A protein surface that mixes positive charges, polar loops and aromatic rings asks several things of a binder at once. Charges need partners, polar groups need hydrogen bonds to replace those made with water, and nonpolar faces need close-fitting cover. The PH domain of mouse diacylglycerol kinase delta posed this problem to an antibody Fv.

Target sequence: TILKEGMLTKQNNSFQRSKRRYFKLRGRTLYYAKTAKSIIFDEVDLTDASVAESSTKNVNNSFTVITPCRKLILCADNRKEMEDWIAALKTVQN

Starting Fv: VH: QVQLQQSGAELVKPGASVKLSCKASGYTFTGDDMYWVKQRPGQGLEWIGEIEPVFGETNFNEKFKSKATLTVDKSSSTAYMQLSSLTSEDSAVYYCTREDPGGYWGQGTLVTVSA VL: DIQMTQSPASLSVSVGETVTITCRASENVGDYLAWYQQKQGKSPQLLVYAADSLADGVPSRFSGSGSGTQYSLKINSLQSEDFGSYYCQHMHGDRSTFGGGTKLEIK

Structure prediction before any mutation:
């Protein structure tokens, strides 16, 4: 039921602050929390989402998830993880 | 259109507490952090602290760590700051603002601490 | 906390002149530096973020520059609406500090 999960760095839009968050992709919903064990999650509905590798100043392995309501700038620990996340997210777009 | 609407002016006695509010509209409240700024009359800006609205994570300037408490109510898209043990040095305008390139600020709330 | 030393504290200039305001951080703040304008009696307004990125709606006569511990705000060809107070702010790490401010007055 979980398509992909793991830690990603989530960027702050305005001031380039970032935080480590645990992400879970299940169905058409991307969940994230402070840790893998947290019972409190934020939810991002991926209906009409787009996902692509992004160029972010001073940041490697960055990709962006855009929905009608949200824009998430996320950074993986390495290029393989970034590509794996992009691939997983694209499976729910179709 | 993004708006941050702050609560009205407060006149309070020394030693009391006050809770200020900042209601957000025109954007997804849980998408960005909210921070608070103090400005005493004729003085510069002081960063008080910030709160992440989903999980309640906070960071404070050490000066304000025991003075201010930050909370959010996600259902009403409202951030709160409580100031405790008020003294005359707490008399100031307090602003809320969100962390985004739009640079939106609330209109400020005047707090006057008077015996 | 990182200290921000802003200079000059005040400046008296004429419309049409070019002004530079500087801000020095006690530690490297990377590009996590913003500039604000505040008119008397009003809320601050963001001018520049990430050291050199103009905020939405800010005229191109404003520009930010710098890196590490040294940052500047430049205002080309001052207009009458540019007079007021200016502040830098770092957002490095989990804390933030404002500079002491620069009051820009008409000569």
């Amino acid at each position: 039921t979980i398509l992909k999960e793991g830690m990603l760095t989530k960027q702050n839009n305005s001031f380039q602050r970032s935080k480590r968050r645990y992400f879970k992709l299940r169905g058409r919903t991307l969940y994230y929390a402070k840790t893998a064990k947290s019972i409190i999650f934020d939810e991002v509905d991926l209906t009409d989402a787009s996902v692509a590798e992004s160029s972010t100043k001073n940041v490697n392995n960055s990709f962006t998830v855009i929905t009608p309501c949200r824009k998430l700038i996320l950074c993986a620990d390495n290029r393989k993880e970034m590509e794996d996340w992009i691939a997983a997210l694209k499976t729910v777009q179709n | 259109q993004v708006q941050l609407q702050q609560s009205g002016a407060e006149l309070v006695k020394p030693g009391a507490s006050v809770k200020l509010s900042c209601k957000a509209s025109g954007y997804t409240f849980t998408g960005d952090d909210m921070y608070w700024v103090k400005q005493r009359p004729g003085q510069g800006l002081e960063w008080i602290g910030e709160i992440e609205p989903v999980f309640g994570e906070t960071n404070f300037n050490e000066k304000f760590k025991s003075k201010a408490t930050l909370t959010v109510d996600k259902s009403s898209s409202t951030a709160y700051m409580q100031l405790s043990s008020l003294t005359s040095e707490d008399s100031a305008v307090y602003y809320c603002t969100r962390e985004d390139p739009g640079g939106y600020w609330g209109q400020g709330t005047l707090v006057t601490v008077s015996a | 906390d990182i200290q921000m030393t802003q200079s000059p504290a005040s400046l008296s200039v004429s419309v049409g002149e070019t002004v530079t305001i500087t801000c020095r951080a006690s530690e490297n703040v990377g590009d996590y530096l913003a500039w604000y304008q505040q008119k008397q009696g009003k809320s601050p307004q963001l001018l520049v973020y990430a050291a050199d990125s103009l905020a939405d709606g800010v005229p191109s006569r404003f520009s930010g520059s710098g890196s590490g511990t040294q940052y500047s705000l430049k205002i080309n060809s001052l207009q009458s609406e540019d007079f007021g107070s200016y502040y830098c702010q770092h957002m490095h790490g989990d804390r933030s500090t404002f500079g002491g401010g620069t009051k820009l007055e008409i000569k």

All structures here were computed, and every change in binding was a prediction rather than a measurement. Residues were numbered sequentially along each chain, not by an antibody scheme, and those of the binder are called heavy or light. Each candidate was built from, and compared with, the best design so far, the incumbent.

At the start, heavy CDR-H2 lay against strands around target R21 and Y32, while CDR-H3 and the light chain met the target loop from N12 to R17.

## Candidate 1

The first mutations were heavy G31Y + heavy E52D + light Y32R. Heavy G31 had only grazed target K10 and R70, and heavy E52 target K19 and R21, while light Y32 rested against target F15 and Q16.

The result was a large predicted gain, and this candidate became the incumbent. Heavy Y31 lay against target R70 and made a backbone hydrogen bond to N12. The shorter acid, heavy D52, formed salt bridges with target K19 and R21, and light R32 donated hydrogen bonds to the target backbone at S14, F15 and Q16. Each plausibly helped, but their shares could not be separated.

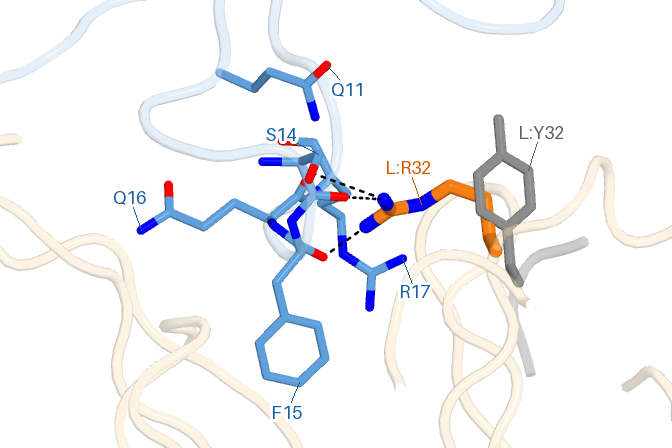
Light Y32R beside target Q11 and S14 to R17, with the old side chain gray, the new one orange and target residues blue. Here and below, any dashes link polar atoms that lie close in one sampled model; the text goes by what most predictions agree on, which may be fewer bonds.

## Candidate 2

Next came heavy D52S + light G30L + light G93L. Heavy D52 bridged target K19 and R21, light G30 brushed target N58, and the backbone of light G93 bonded to target R17.

The modelled interaction got weaker, and the incumbent stayed. Neither heavy S52 nor light L30 held a steady contact, whereas light L93 kept the backbone bond. Removing an acid from beside basic residues was the likeliest cost, even though heavy E50 picked up target K19.

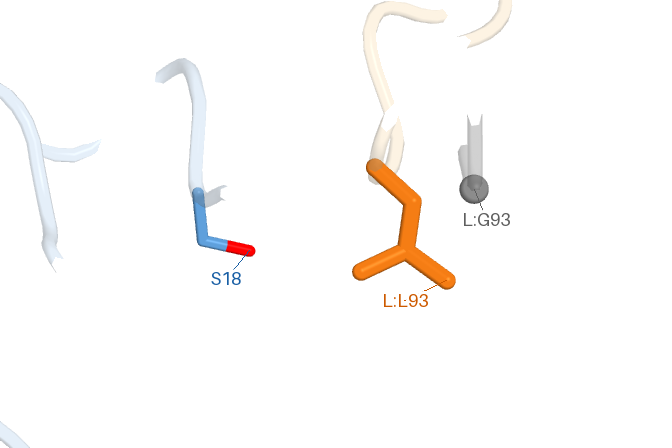
Light G93L near target S18, with the old binder laid onto the new pose.

## Candidate 3

This candidate combined heavy D32R + heavy F55Y + light M91Q. Heavy D32 was at the fringe of target N12 and N13, heavy F55 nestled among target R21, Y32, A33 and K34, and light M91 made a backbone bond to target R17.

A large predicted loss ruled it out. The complex could not be modelled with confidence, so no new contacts could be read. An arginine facing a basic surface, or added polarity at either hydrophobic position, might have been responsible.

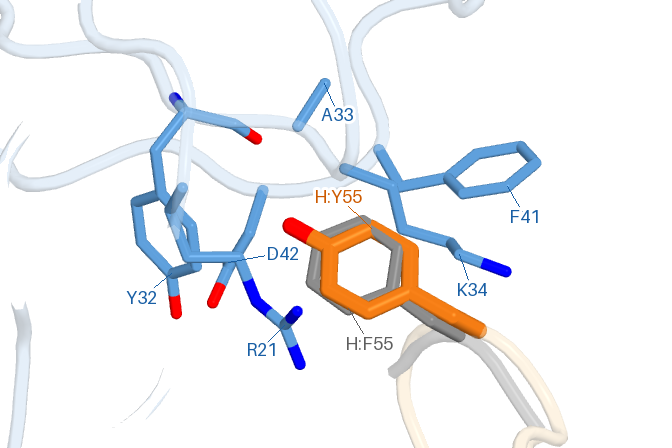
Heavy F55Y laid onto the earlier design's pose, among target R21, Y32, A33, K34, F41 and D42.

## Candidate 4

Heavy E99V altered a CDR-H3 glutamate that leaned on target Q16 and bonded through its backbone to target N13.

Predicted binding improved, making this the incumbent. The valine kept those contacts, added a backbone bond to target Q16 and met the ring of target F15, as did light A34 and M91. Heavy Y31 also gained a backbone bond to Q16. Replacing a charge with a small hydrocarbon probably let the target's phenylalanine settle between the two chains.

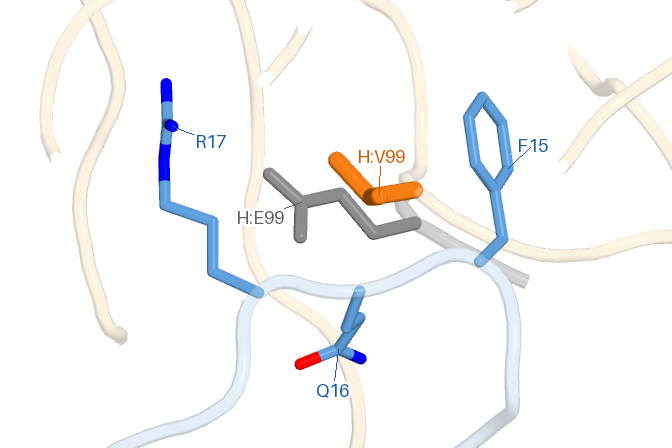
Heavy E99V with target F15, Q16 and R17.

## Candidate 5

Heavy Y31E + heavy P101E introduced two acids. The tyrosine had covered target R70 and made backbone bonds to N12 and Q16, and the proline had sat against target N13.

The modelled interaction became much weaker, and neither mutation was kept. Heavy E31 retained only the bond to target N12. Heavy E101 gained hydrogen bonds to target S14, but heavy D32 and V99 lost theirs to Q16. The new polar contacts apparently could not repay the loss of the aromatic ring, the proline's rigidity, or both.

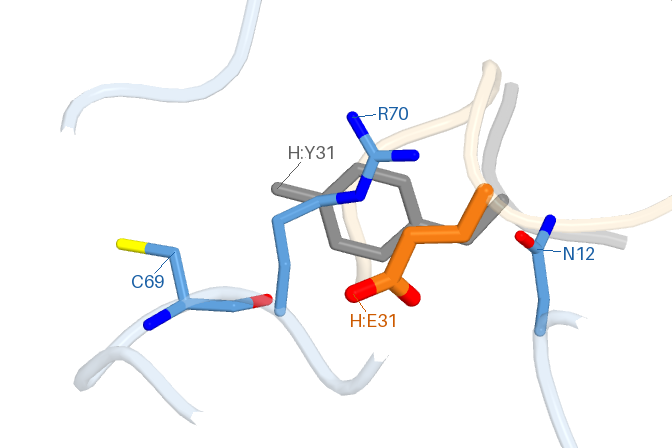
Heavy Y31E with target N12, C69 and R70.

## Candidate 6

Heavy F55I was tested alone. The phenylalanine had fitted against target R21, Y32, A33, K34 and I40.

This brought a large predicted loss, leaving the incumbent in place. Isoleucine reached only target R21 and K34, and hydrogen bonds to Q16 disappeared elsewhere in the interface. Hydrophobicity alone seemed insufficient: a short, branched side chain could not span the surface that the flat ring had covered.

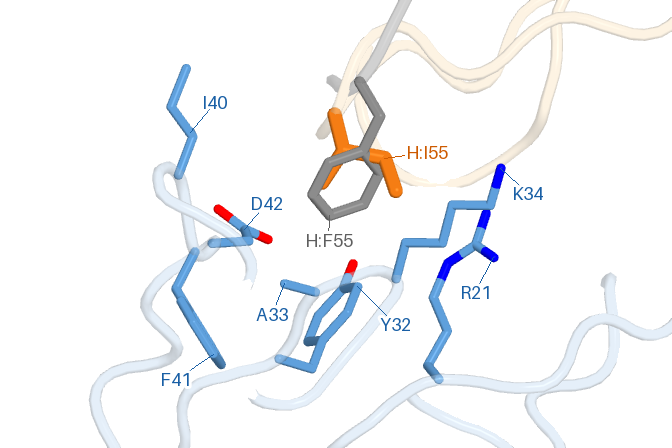
Heavy F55I among target R21, Y32, A33, K34, I40, F41 and D42.

## Candidate 7

Heavy D100N + light A50K changed two peripheral residues. The aspartate made only glancing contact with target N13 and F15, and the alanine with target S14 and K57.

The pair gave a predicted gain and was carried forward. Heavy N100 remained just as peripheral, and light K50 merely skimmed target S14 and T56. Light D31 lost a hydrogen bond to target N58, and light D52 its salt bridge to K57. The contacts did not explain the improvement.

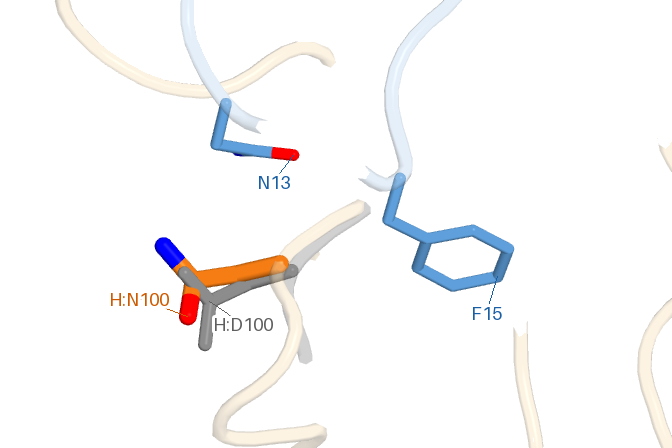
Heavy D100N near target N13 and F15.

## Candidate 8

In heavy D32A + heavy F55E, the aspartate being replaced hydrogen-bonded to target N13 and Q16. The phenylalanine touched target R21, Y32, A33, K34, I40 and F41.

Binding was predicted to weaken, so the incumbent held. Heavy A32 lost the hydrogen bonds. Heavy E55 formed salt bridges with target K10 and R21, bonded to target Y32 and still touched F41, but heavy D52 lost its bridge to R21. The new acid may have competed with an existing one while covering less nonpolar surface, though the alanine could also have contributed.

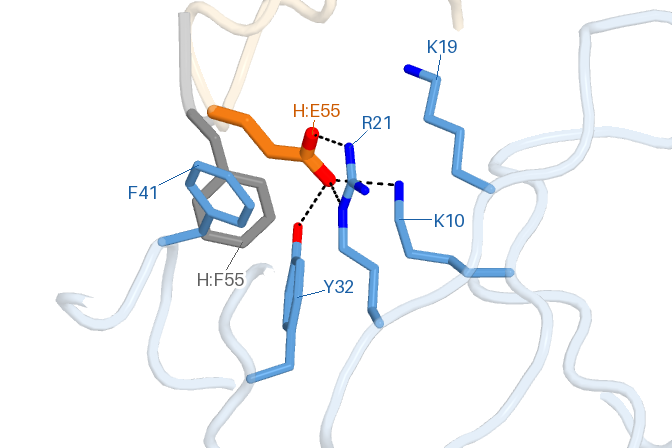
Heavy F55E with target K10, K19, R21, Y32 and F41, the old binder laid onto the new pose.

## Candidate 9

Heavy Y31D + heavy N59D replaced the tyrosine lying on target R70 and an asparagine at the edge of target R17.

The predicted loss was large, and both were discarded. Heavy D31 kept the backbone bonds to target N12 and Q16 but left R70, and heavy D59 found no salt bridge. Heavy F55 also slipped off target I40 and F41. As in candidate 5, an acid near arginine seemed a poor substitute for a ring against it.

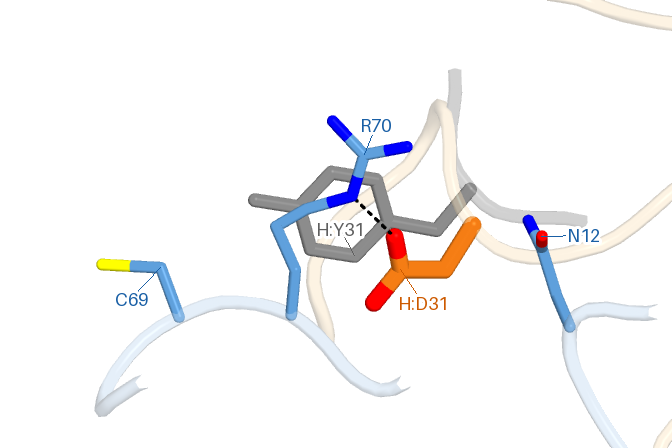
Heavy Y31D with target N12, C69 and R70.

## Candidate 10

Light S96I changed a CDR-L3 serine that scarcely reached target R17.

The modelled interaction weakened, and serine was retained. Isoleucine came into no better contact, while light M91 and R95 lost their backbone bonds to target R17. The bulkier, branched side chain probably disturbed the loop that presented those backbone groups.

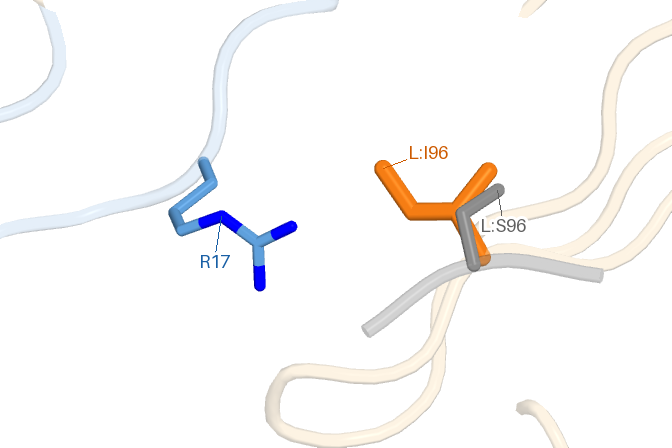
Light S96I near target R17.

## Candidate 11

Heavy Y31S + heavy F55L exchanged the ring on target R70 and the ring in the patch around target Y32.

A large predicted loss followed, and the incumbent remained. Heavy S31 preserved the backbone bonds but not the R70 contact. Heavy L55 touched target R21, Y32 and A33 without reaching K34, I40 or F41. Smaller side chains again appeared to leave useful surface uncovered, though the cost could not be divided between them.

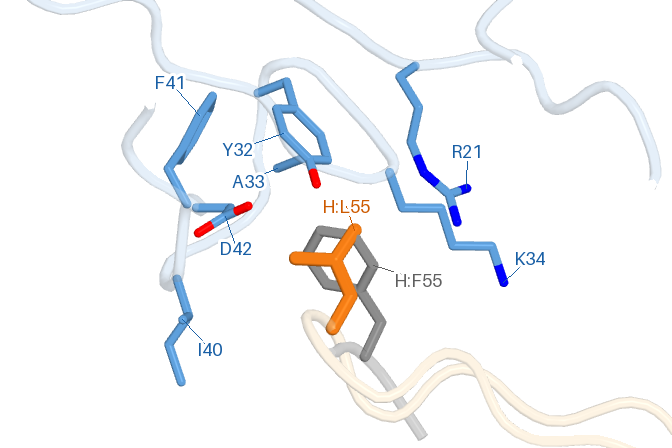
Heavy F55L among target R21, Y32, A33, K34, I40, F41 and D42.

## Candidate 12

Light A34V enlarged a residue in contact with target F15.

Predicted binding was essentially unchanged, and the alanine stayed. Valine touched the same ring, suggesting that there was room for a little more hydrocarbon but no reward for it.

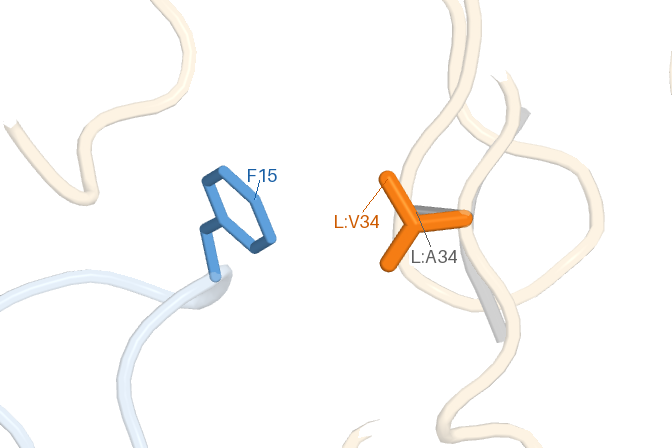
Light A34V against target F15.

## Candidate 13

Light Y49W + light K50N altered adjacent positions. The framework tyrosine lay against target S14 and F15 and hydrogen-bonded to S14, while the lysine skirted target S14 and T56.

The modelled interaction held about level, and the incumbent was kept. Light W49 preserved the packing without the hydrogen bond, and light N50 bonded to the backbone of target S14. One bond may simply have offset the other.

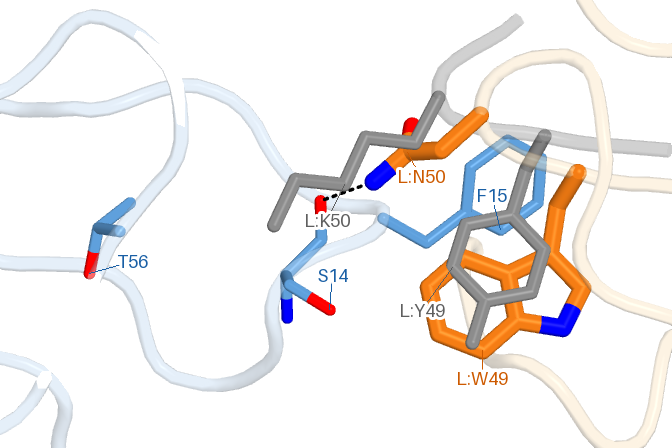
Light Y49W + light K50N with target S14, F15 and T56.

## Candidate 14

The mutations here were heavy D33N + heavy V54N + light Y49F. Heavy D33 touched target Q16 and formed a salt bridge with K19, heavy V54 abutted target D42, and light Y49 met target S14 and F15.

This set produced a predicted loss and was dropped. Heavy N33 made a backbone bond to target Q16 but had no salt bridge. Heavy N54 hydrogen-bonded to target D42, while neighboring heavy F55 lost I40 and F41. Light F49 kept its packing but lacked the hydroxyl that had bonded to target S14. The missing charge pair and the looser fit of heavy F55 were both plausible causes.

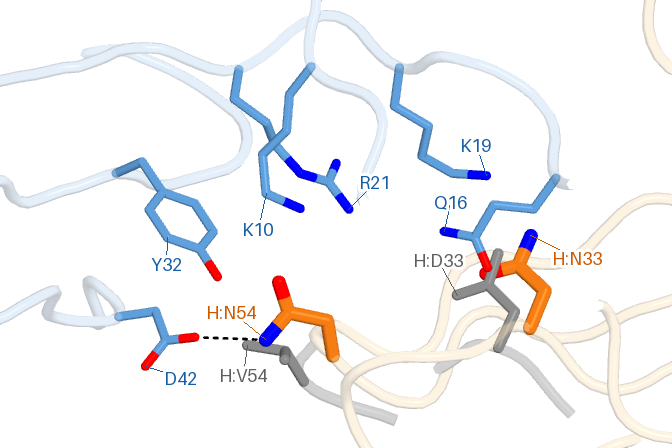
Heavy V54N + heavy D33N with target K10, Q16, K19, R21, Y32 and D42.

## Candidate 15

Light G93E added a side chain to the glycine whose backbone bonded to target R17.

No appreciable change in binding was predicted, so glycine remained. The glutamate kept the backbone bond without forming a salt bridge to R17, although light D52 regained target K57. As leucine had also kept that bond, the contact seemed indifferent to the side chain.

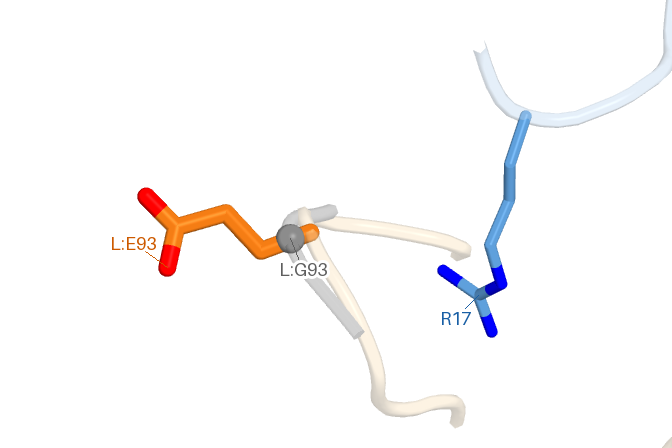
Light G93E near target R17.

## What the site favored

The best design was candidate 7, carrying heavy G31Y + E52D + E99V + D100N and light Y32R + A50K. It showed a large predicted gain over the start, with a confidently modelled interface.

Final Fv: VH: QVQLQQSGAELVKPGASVKLSCKASGYTFTYDDMYWVKQRPGQGLEWIGEIDPVFGETNFNEKFKSKATLTVDKSSSTAYMQLSSLTSEDSAVYYCTRVNPGGYWGQGTLVTVSA VL: DIQMTQSPASLSVSVGETVTITCRASENVGDRLAWYQQKQGKSPQLLVYKADSLADGVPSRFSGSGSGTQYSLKINSLQSEDFGSYYCQHMHGDRSTFGGGTKLEIK

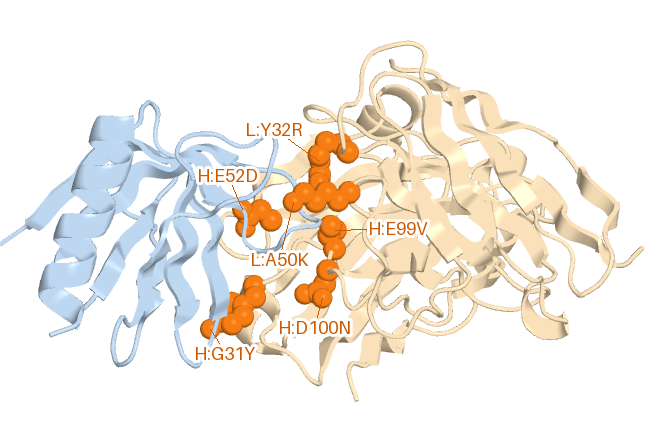
The final complex, with the target pale blue, the binder pale orange and side chains that differ from the start as orange spheres.

The predictions favored phenylalanine at heavy 55, spanning the patch around target Y32, and tyrosine at heavy 31 against target R70, although the latter was never changed alone. They favored acids where salt bridges actually formed: heavy D33, E50, D52 and E57, facing target R17, K19 and R21.

Target F15 was best served by nonpolar surroundings, including valine at heavy 99, a small side chain at light 34 and an aromatic one at light 49. The target loop around it took hydrogen bonds from heavy D32, light R32 and the backbone of CDR-L3.

The changes to avoid, by these predictions, were trading the heavy-chain rings for smaller or acidic side chains, removing paired acids, and adding branched bulk at light 96. Extra negative charge offered no general benefit on this basic surface, where the models favored well-placed charge pairs alongside closely fitted rings.